Designing an antibody Fv against a Halorubellus DUF7344 protein

How does an antibody grip a surface that mixes acidic and basic side chains with small nonpolar residues and exposed backbone? Polar groups that give up water need new partners, and nonpolar ones need a close fit. This is the problem posed by a site on the DUF7344 domain-containing protein of Halorubellus sp. JP-L1.

Target sequence: MAVDLGESERYRLLADSTRRAVLTVLDDTAAPVALQSLARDAAAARYSSGDPPDEVVEQTTVALHHNHLPRLADAGLVEYDRDRKRVVDCSNEIAVL

Starting antibody: VH: EVQLVESGGGLVQPGGSLRLSCAASEFTISKYTMSWVRQAPGKGLEWVSVIDKSGKTFYADSVKGRFTISRDNSKNTLYLQMNSLRAEDTGVYYCAREEDTGKMYWGQGTLVTVSS VL: DIQMTQSPSSLSASVGDRVTITCQASQDIDGYLNWYQQKPGKAPKLLIFDATKLHTGVPSRFSASGSGTDFTFTISSLQPEDIATYYCHQDAELPFTFGQGTRLEIK

Folding the sequences together gives this model.
């Protein structure tokens, strides 16, 4: 998966704390990875105790499905299967963001 | 027909090494997440290691630092290098192709016996 | 790690009986659960994926349900060829763990 991000687009992608957490998790996770698992790990990374309530995980799941994963997919950083709710591939460029 | 054929198993003493191979046919190995799963005699299935499409590797805690998963795309072959083998590593080792849907396609397995 | 707990560990039933095996995940895995059949000396064979979907060629007497943490696998009318060990398997996050297995025998 090849990525060609401009500096301005990179800046916008990294502005959101949930999106930064997702990118960190994806760098440490093999694909395919399920949406629910990714959301739990991303929520844990942002939640001070590291053990987020189920409600926070659900809110993160919704945000990833409808907003963050589509944006990362549009940028070429992930391949997201909306029907199966899985990230099926990730760009190696995630590691250098 | 998709096929996965494991080889390289055998009898080895504790502390020894073995390299398992898994030759794939009818598909390109680098387009799939590939894994090793083992089964001790009379016991259940235990996930060992995975290499994803991008080449990232992950290991069960019980084998970290001793086992290395790799692939050679020119030979369409998956490998498991097993070092510092222990008696508890004894079992049948299966190569598996993991689908994006979560389905696994399995080879026939190769037996590894670690015994004095 | 996500622990998968199957119940029962072993089971004896008569031909024609309805057989039910359960699997519980230690955390919410949505529908990322598979069921495998393994006969002695053979590699595991996929029966059900995505918690409920029959794999191609699997007889309709096999079915499964559940989501989240609680999953059920059913054989509606047990046949002699169904003697095997059955495993649940989660593919929500690494490591992709298996239940301990349920050994099924025919009386």
């Amino acid at each position: 998966m090849a990525v060609d991000l401009g500096e301005s687009e990179r800046y916008r992608l990294l502005a959101d704390s949930t999106r930064r957490a997702v990118l960190t998790v994806l760098d440490d996770t093999a694909a395919p990875v399920a949406l629910q698992s990714l959301a739990r790990d991303a929520a844990a990374a942002r939640y001070s105790s590291g053990d987020p309530p189920d409600e926070v995980v659900e809110q993160t799941t919704v945000a990833l499905h409808h907003n963050h994963l589509p944006r990362l997919a549009d940028a070429g950083l992930v391949e997201y299967d909306r029907d199966r709710k899985r990230v099926v591939d990730c760009s190696n460029e995630i590691a250098v963001l | 027909e998709v096929q996965l054929v494991e080889s390289g198993g055998g009898l080895v003493q504790p502390g020894g090494s073995l390299r398992l191979s898994c030759a794939a046919s009818e598909f390109t190995i680098s387009k799939y997440t590939m894994s090793w799963v083992r089964q001790a005699p009379g016991k259940g299935l235990e996930w060992v290691s995975v290499i994803d499409k991008s080449g990232k590797t992950f290991y069960a805690d019980s084998v970290k630092g001793r086992f290395t998963i790799s692939r050679d795309n020119s030979k369409n072959t998956l490998y498991l290098q097993m070092n510092s083998l222990r008696a508890e590593d004894t079992g049948v080792y299966y190569c598996a192709r993991e689908e994006d849907t979560g389905k696994m396609y399995w080879g026939q397995g190769t037996l590894v016996t670690v015994s004095s | 790690d996500i622990q998968m707990t199957q119940s029962p560990s072993s089971l004896s039933a008569s031909v024609g009986d309805r057989v039910t095996i359960t699997c519980q995940a230690s955390q919410d895995i949505d529908g990322y659960l598979n069921w495998y059949q393994q006969k002695p000396g053979k590699a595991p064979k996929l029966l059900i994926f995505d918690a409920t979907k029959l794999h191609t060629g699997v007889p309709s007497r096999f079915s499964a349900s559940g989501s989240g943490t609680d999953f059920t696998f059913t054989i509606s009318s047990l046949q002699p060829e169904d003697i095997a060990t059955y495993y649940c398997h989660q593919d929500a996050e690494l490591p992709f763990t298996f239940g301990q297995g349920t050994r099924l025998e025919i009386k």

None of these antibodies has been made or assayed, so every structure and outcome is a prediction. Residues are numbered sequentially along each chain, not by an antibody scheme. Antibody residues are introduced as heavy-chain or light-chain, and all others belong to the target. Each round is compared with the reference, the best design up to that point.

1. What does glutamate in place of heavy-chain Asp100, in CDR-H3, do? Result: Predicted binding is about the same, and the reference stays. Aspartate rests against Val88 and hydrogen-bonds through its backbone to Arg86. The longer glutamate keeps the Val88 contact, loses the bond and sits near the similarly charged Glu79, at no clear net cost.

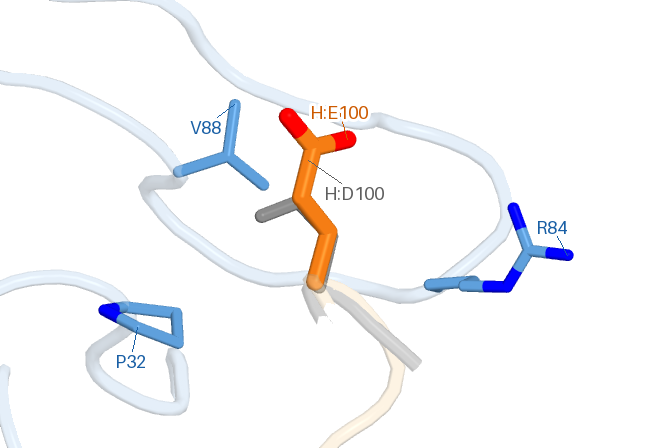
Glutamate (orange) in place of heavy-chain Asp100 (gray), with target Pro32, Arg84 and Val88 in blue. Here and below, any dashes link polar atoms that lie close in one sampled model; the text follows the consensus of the predictions, so the two can differ.

2. How does leucine in place of light-chain Ala92, in CDR-L3, fare? Result: It comes out ahead in the prediction and enters the reference. Alanine's backbone bonds to Ala34 and Ser37 give way to packing against Gln36 and Ser37. Elsewhere, light-chain Asp30 and Asp50 gain salt bridges to Lys85 and Arg86, respectively, while some contacts with Arg84 and Val88 disappear. The larger side chain may help by covering more of the target helix.

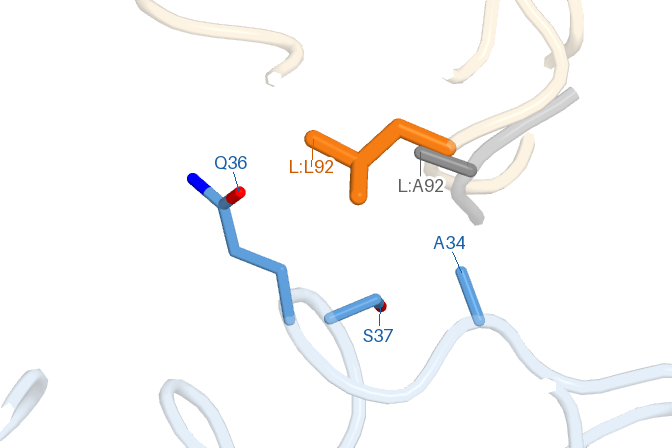
Leucine in place of light-chain Ala92, with target Ala34, Gln36 and Ser37.

3. What follows from tryptophan in place of light-chain Tyr32, in CDR-L1? Result: The calculation strongly disfavors it, and it is dropped. Tyrosine lies against Ala34 and Arg86 and hydrogen-bonds to the backbone of Leu35 and Lys85. The variant cannot be placed reliably on the target, so its contacts are unknown. Tryptophan's different shape and lack of a hydroxyl are plausible causes.

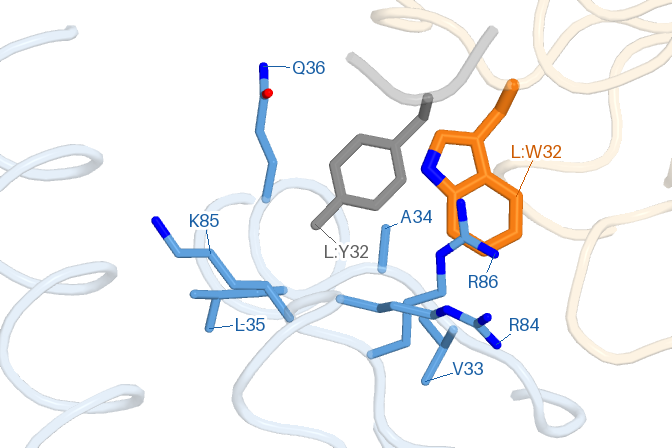
Tryptophan in place of light-chain Tyr32, with target residues including Ala34, Leu35, Lys85 and Arg86.

4. What happens with lysine in place of heavy-chain Phe58, in CDR-H2, and tryptophan in place of light-chain Phe96, in CDR-L3? Result: The modelled interface improves, and both mutations are kept. Phenylalanine rests on Thr29 and Ala30. Lysine retains Thr29 and hydrogen-bonds to the backbone of Asp28, and its positive charge may suit this acidic helix end. Neither residue at light-chain position 96 makes steady target contact here, and the two contributions cannot be separated.

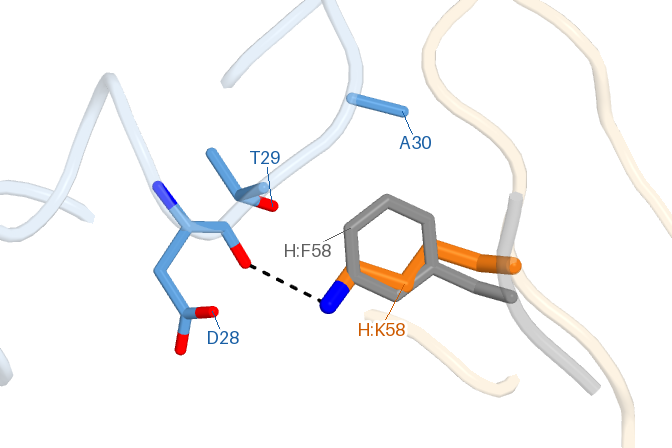
Lysine in place of heavy-chain Phe58, with target Asp28, Thr29 and Ala30.

5. What about valine in place of heavy-chain Ile29, in CDR-H1, with leucine in place of heavy-chain Glu98, in CDR-H3? Result: Predicted binding is stronger, making this the reference. Heavy-chain position 29 has no lasting target contact before or after. Glutamate only grazes Pro32, whereas leucine settles against it. Removing a charge beside this nonpolar ring could help, but neither mutation can be credited alone.

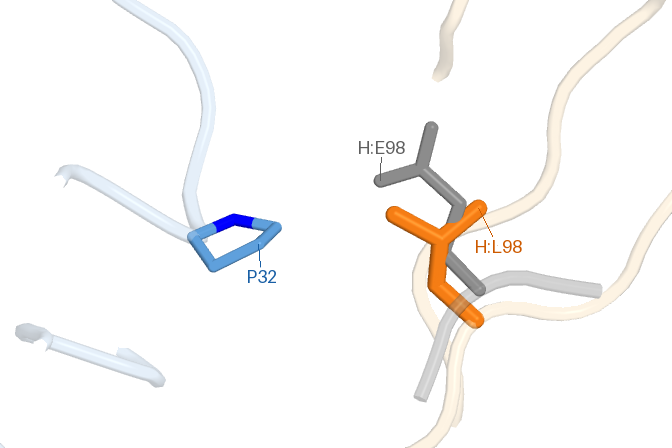
Leucine in place of heavy-chain Glu98, with target Pro32.

6. How do isoleucine in place of heavy-chain Thr101, in CDR-H3, and arginine in place of light-chain Tyr32 fare? Result: The pair falls far behind in the prediction and is discarded. Threonine lies against Arg84 and bonds to it through its own backbone, while tyrosine spans Ala34 and Arg86. No dependable model of the new complex emerges. Arginine may be repelled by the basic run from Arg84 to Arg86, though isoleucine could also contribute.

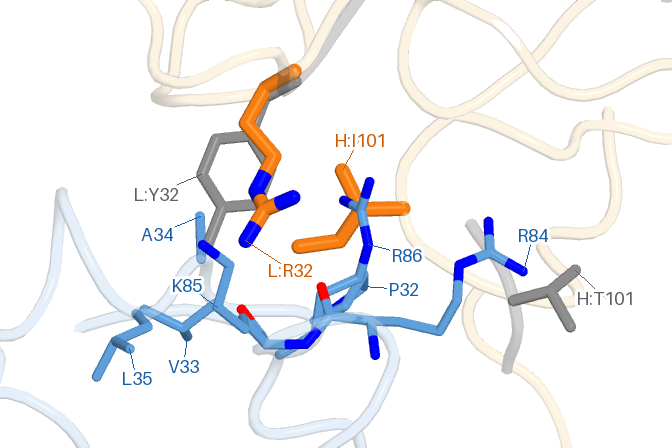
Isoleucine in place of heavy-chain Thr101 and arginine in place of light-chain Tyr32, overlaid on the earlier design's pose, with target residues including Ala34, Arg84 and Arg86.

7. What comes of phenylalanine in place of heavy-chain Val50, in CDR-H2, and tyrosine in place of light-chain Asp28, in CDR-L1? Result: The modelled interaction gets weaker, so neither is kept. Phenylalanine presses on Ala30, which valine scarcely reaches, but heavy-chain Asp52 loses its packing against Ala31. Tyrosine merely brushes Gln36, without the bond that aspartate's backbone makes to it. Either loss might outweigh the added contacts.

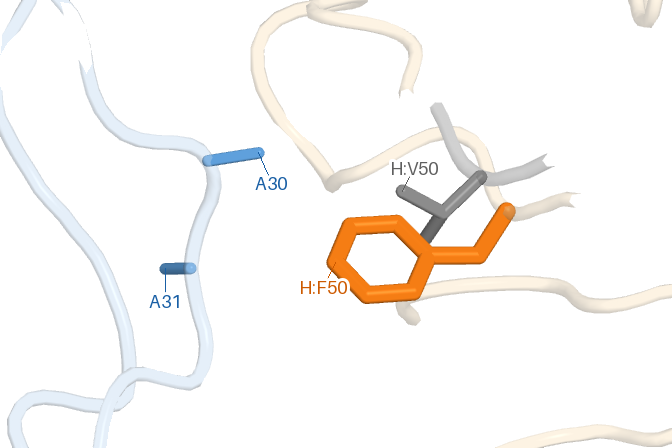
Phenylalanine in place of heavy-chain Val50, with target Ala30 and Ala31.

8. What does phenylalanine in place of light-chain Leu92 do? Result: It is favored by the calculation and carried forward. Both side chains lie against Gln36 and Ser37, so the contacts alone do not explain the gain. The progression from alanine to leucine to phenylalanine suggests that a broader nonpolar surface covers this helix better.

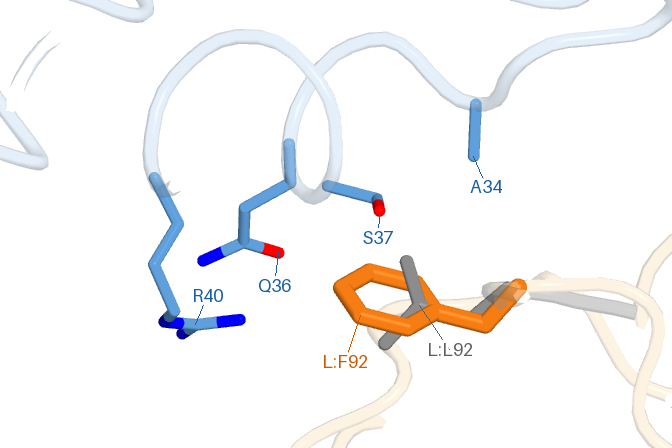
Phenylalanine in place of light-chain Leu92, with target Ala34, Gln36, Ser37 and Arg40.

9. What follows from glycine in place of heavy-chain Leu98? Result: The prediction is roughly level, and leucine stays. Glycine gives up the packing against Pro32 without an evident penalty. The gain in round 5 may therefore owe more to removing glutamate, or to the accompanying valine, than to leucine's contact.

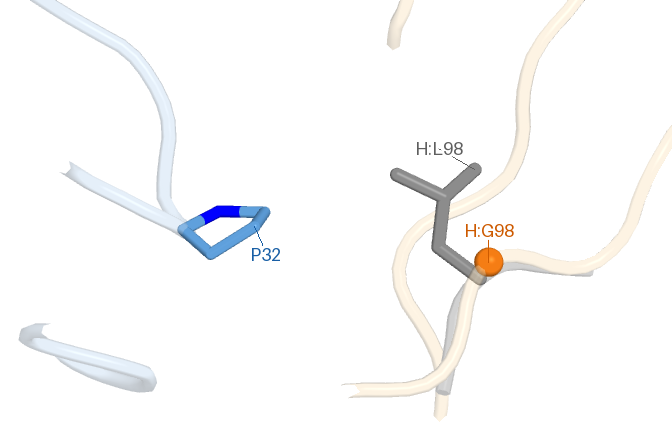
Glycine in place of heavy-chain Leu98, with target Pro32.

10. How does arginine in place of light-chain Lys53, in CDR-L2, fare? Result: Predicted binding hardly changes, and lysine is retained. Arginine adds a salt bridge to Asp83 but, like lysine, sits near the positive Arg84. The new attraction may do little more than repay the cost of stripping water from the charges.

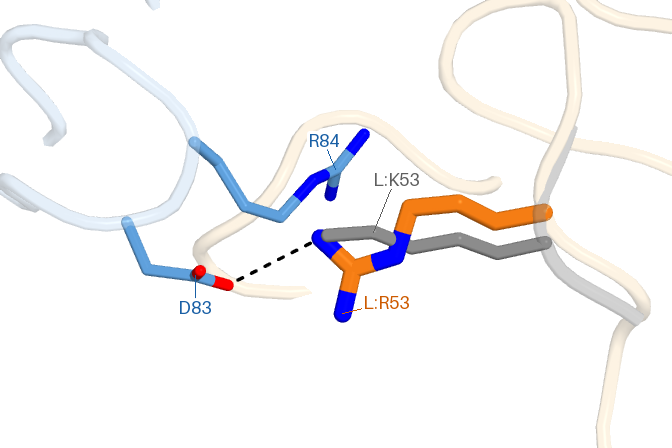
Arginine in place of light-chain Lys53, with target Asp83 and Arg84.

11. What happens in CDR-H2 with leucine in place of heavy-chain Ser54 and serine in place of heavy-chain Lys56? Result: The modelled interface deteriorates sharply, and the reference stands. Leucine packs against Cys90 and Asn92, which the original serine only skims. At heavy-chain position 56, lysine's bond to the Leu26 backbone gives way to serine's bond to the Thr29 backbone. Losing a long, positive side chain near the acidic helix end may be costly, though leucine's bulk could also be responsible.

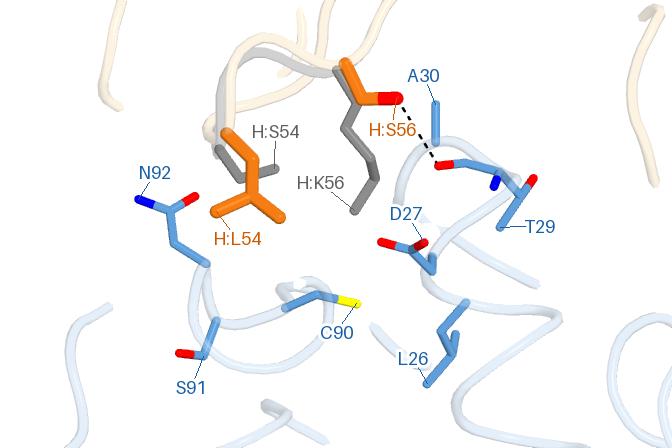
Leucine in place of heavy-chain Ser54 and serine in place of heavy-chain Lys56, with target residues including Leu26, Thr29, Cys90 and Asn92.

12. What about tryptophan in place of heavy-chain Met104, in CDR-H3? Result: The modelled interaction gets stronger, and tryptophan joins the reference. Neither residue contacts the target steadily, so the effect is presumably indirect, perhaps through loop positioning. Heavy-chain Asp100 and light-chain Tyr32 gain hydrogen bonds with Arg84, and heavy-chain Lys56 comes to rest on Asp27. Other contacts lapse, including the salt bridge from light-chain Asp50 to Arg86.

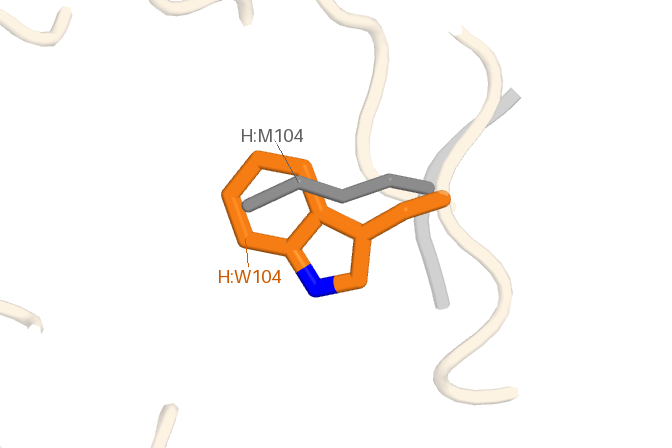
Tryptophan in place of heavy-chain Met104, with no target residue near enough to be drawn.

13. What does glutamate in place of heavy-chain Asp52, in CDR-H2, do? Result: Predicted binding is much weaker, and aspartate remains. Glutamate preserves the contact with Ala30 and the bond to the Ala31 backbone, but no longer packs against Ala31. Heavy-chain Thr33 also loses its hold on Ala31 and Pro32. Since the charge is unchanged, the extra methylene probably disturbs a close fit around this target loop.

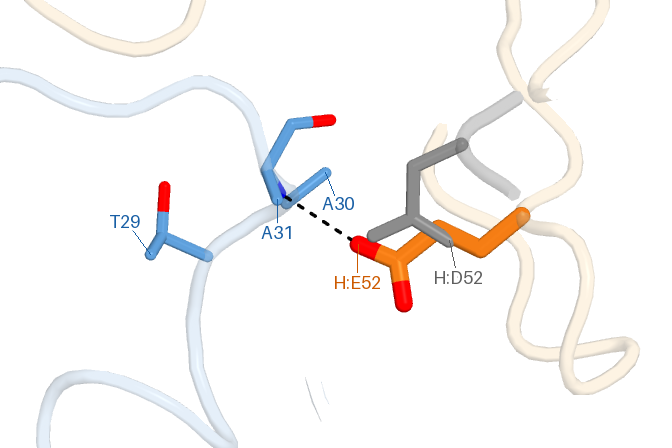
Glutamate in place of heavy-chain Asp52, with target Thr29, Ala30 and Ala31.

14. What comes of glycine in place of heavy-chain Ser54 and tyrosine in place of light-chain Trp96? Result: The calculation has no clear preference, so the reference is unchanged. By now, serine's backbone bonds to Asn92 and tryptophan rests against Pro32. Their replacements only graze these partners, suggesting that neither contact is essential, although gains elsewhere, such as a salt bridge from light-chain Asp30 to Lys85, may compensate.

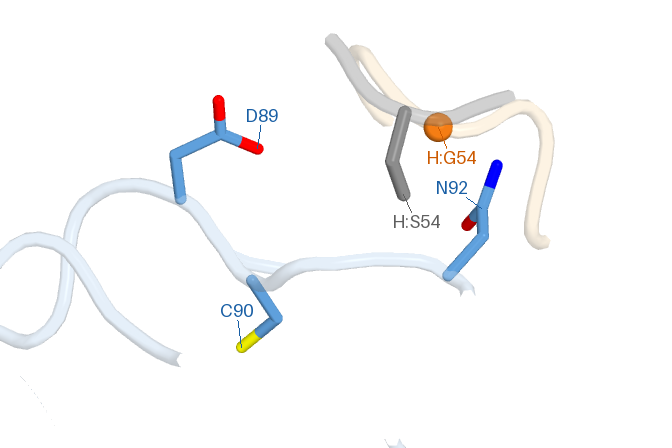
Glycine in place of heavy-chain Ser54, with target Asp89, Cys90 and Asn92.

15. How do phenylalanine in place of heavy-chain Asp52 and histidine in place of light-chain Glu93, in CDR-L3, fare? Result: They come out far behind in the prediction and are set aside. Aspartate fits against Ala30 and Ala31, and glutamate hydrogen-bonds to Ser37. The variant's placement is too uncertain to assign contacts. Crowding by phenylalanine would agree with round 13, but histidine's share is unknown.

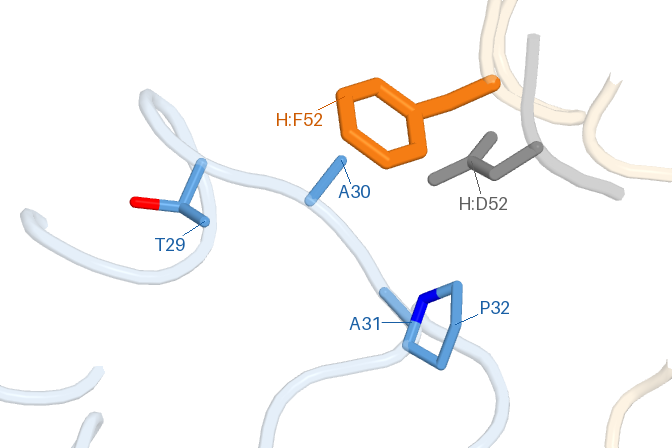
Phenylalanine in place of heavy-chain Asp52, with target Thr29, Ala30, Ala31 and Pro32.

16. What follows from serine in place of light-chain Tyr32 and alanine in place of light-chain Asp50, in CDR-L2? Result: The modelled interface deteriorates, and neither mutation is adopted. Serine hydrogen-bonds to Arg86 but lacks tyrosine's packing and its bonds to the backbone of Arg84 and Lys85. Alanine forfeits aspartate's salt bridge to Arg84. Either change could loosen the hold on this basic stretch.

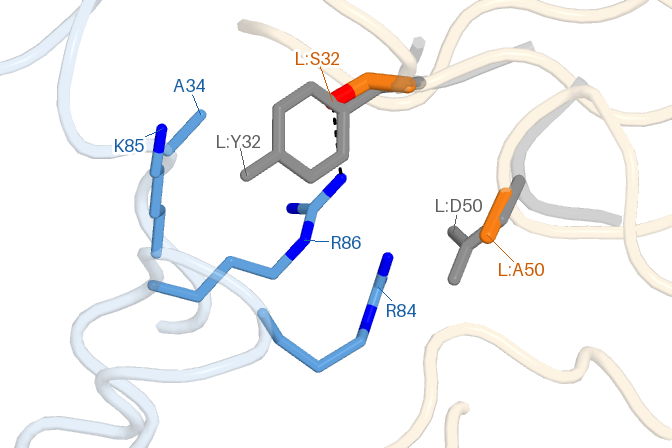
Serine in place of light-chain Tyr32 and alanine in place of light-chain Asp50, with target Ala34, Arg84, Lys85 and Arg86.

The best design overall is the reference from round 12, which has a confidently modelled interface and comes out far ahead of the start in the prediction. Its mutations give heavy-chain Val29, Lys58, Leu98 and Trp104, and light-chain Phe92 and Trp96.

Final antibody: VH: EVQLVESGGGLVQPGGSLRLSCAASEFTVSKYTMSWVRQAPGKGLEWVSVIDKSGKTKYADSVKGRFTISRDNSKNTLYLQMNSLRAEDTGVYYCARLEDTGKWYWGQGTLVTVSS VL: DIQMTQSPSSLSASVGDRVTITCQASQDIDGYLNWYQQKPGKAPKLLIFDATKLHTGVPSRFSASGSGTDFTFTISSLQPEDIATYYCHQDFELPWTFGQGTRLEIK

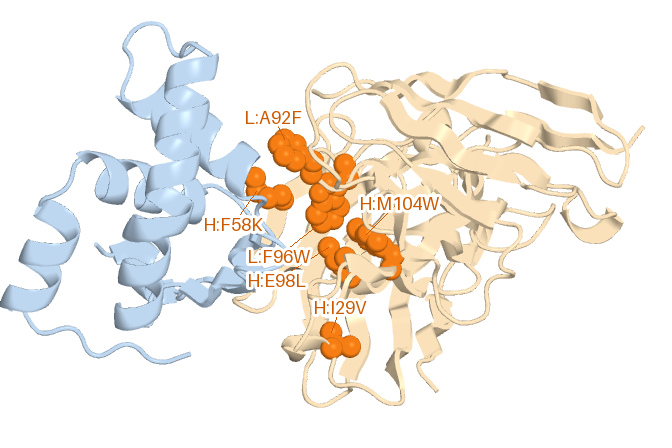
The whole final complex, with the target pale blue, the antibody pale orange and the side chains that differ from the start as orange spheres.

What does this target want from a binder? At its loop from Ala30 to Pro32, the predictions favor short polar side chains that bond to backbone, namely heavy-chain Thr33 and Asp52. At the neighboring acidic helix end, they favor designs with long, positive side chains, heavy-chain Lys56 and Lys58, although these are changed only in paired mutations. The basic run from Arg84 to Arg86 is met by the ring and hydroxyl of light-chain Tyr32 and by acidic light-chain Asp50 and Asp91. Over Gln36 and Ser37, the preference is for a large nonpolar residue, light-chain Phe92. Heavy-chain Trp104 appears to help indirectly, while heavy-chain position 98 accepts leucine or glycine.

The predictions argue against enlarging heavy-chain Asp52 or replacing light-chain Tyr32, even with a close chemical relative. They also disfavor adding bulk at heavy-chain Ser54 while shortening heavy-chain Lys56, and putting aromatic rings at both heavy-chain Val50 and light-chain Asp28. An extra salt bridge alone does not assure stronger predicted binding.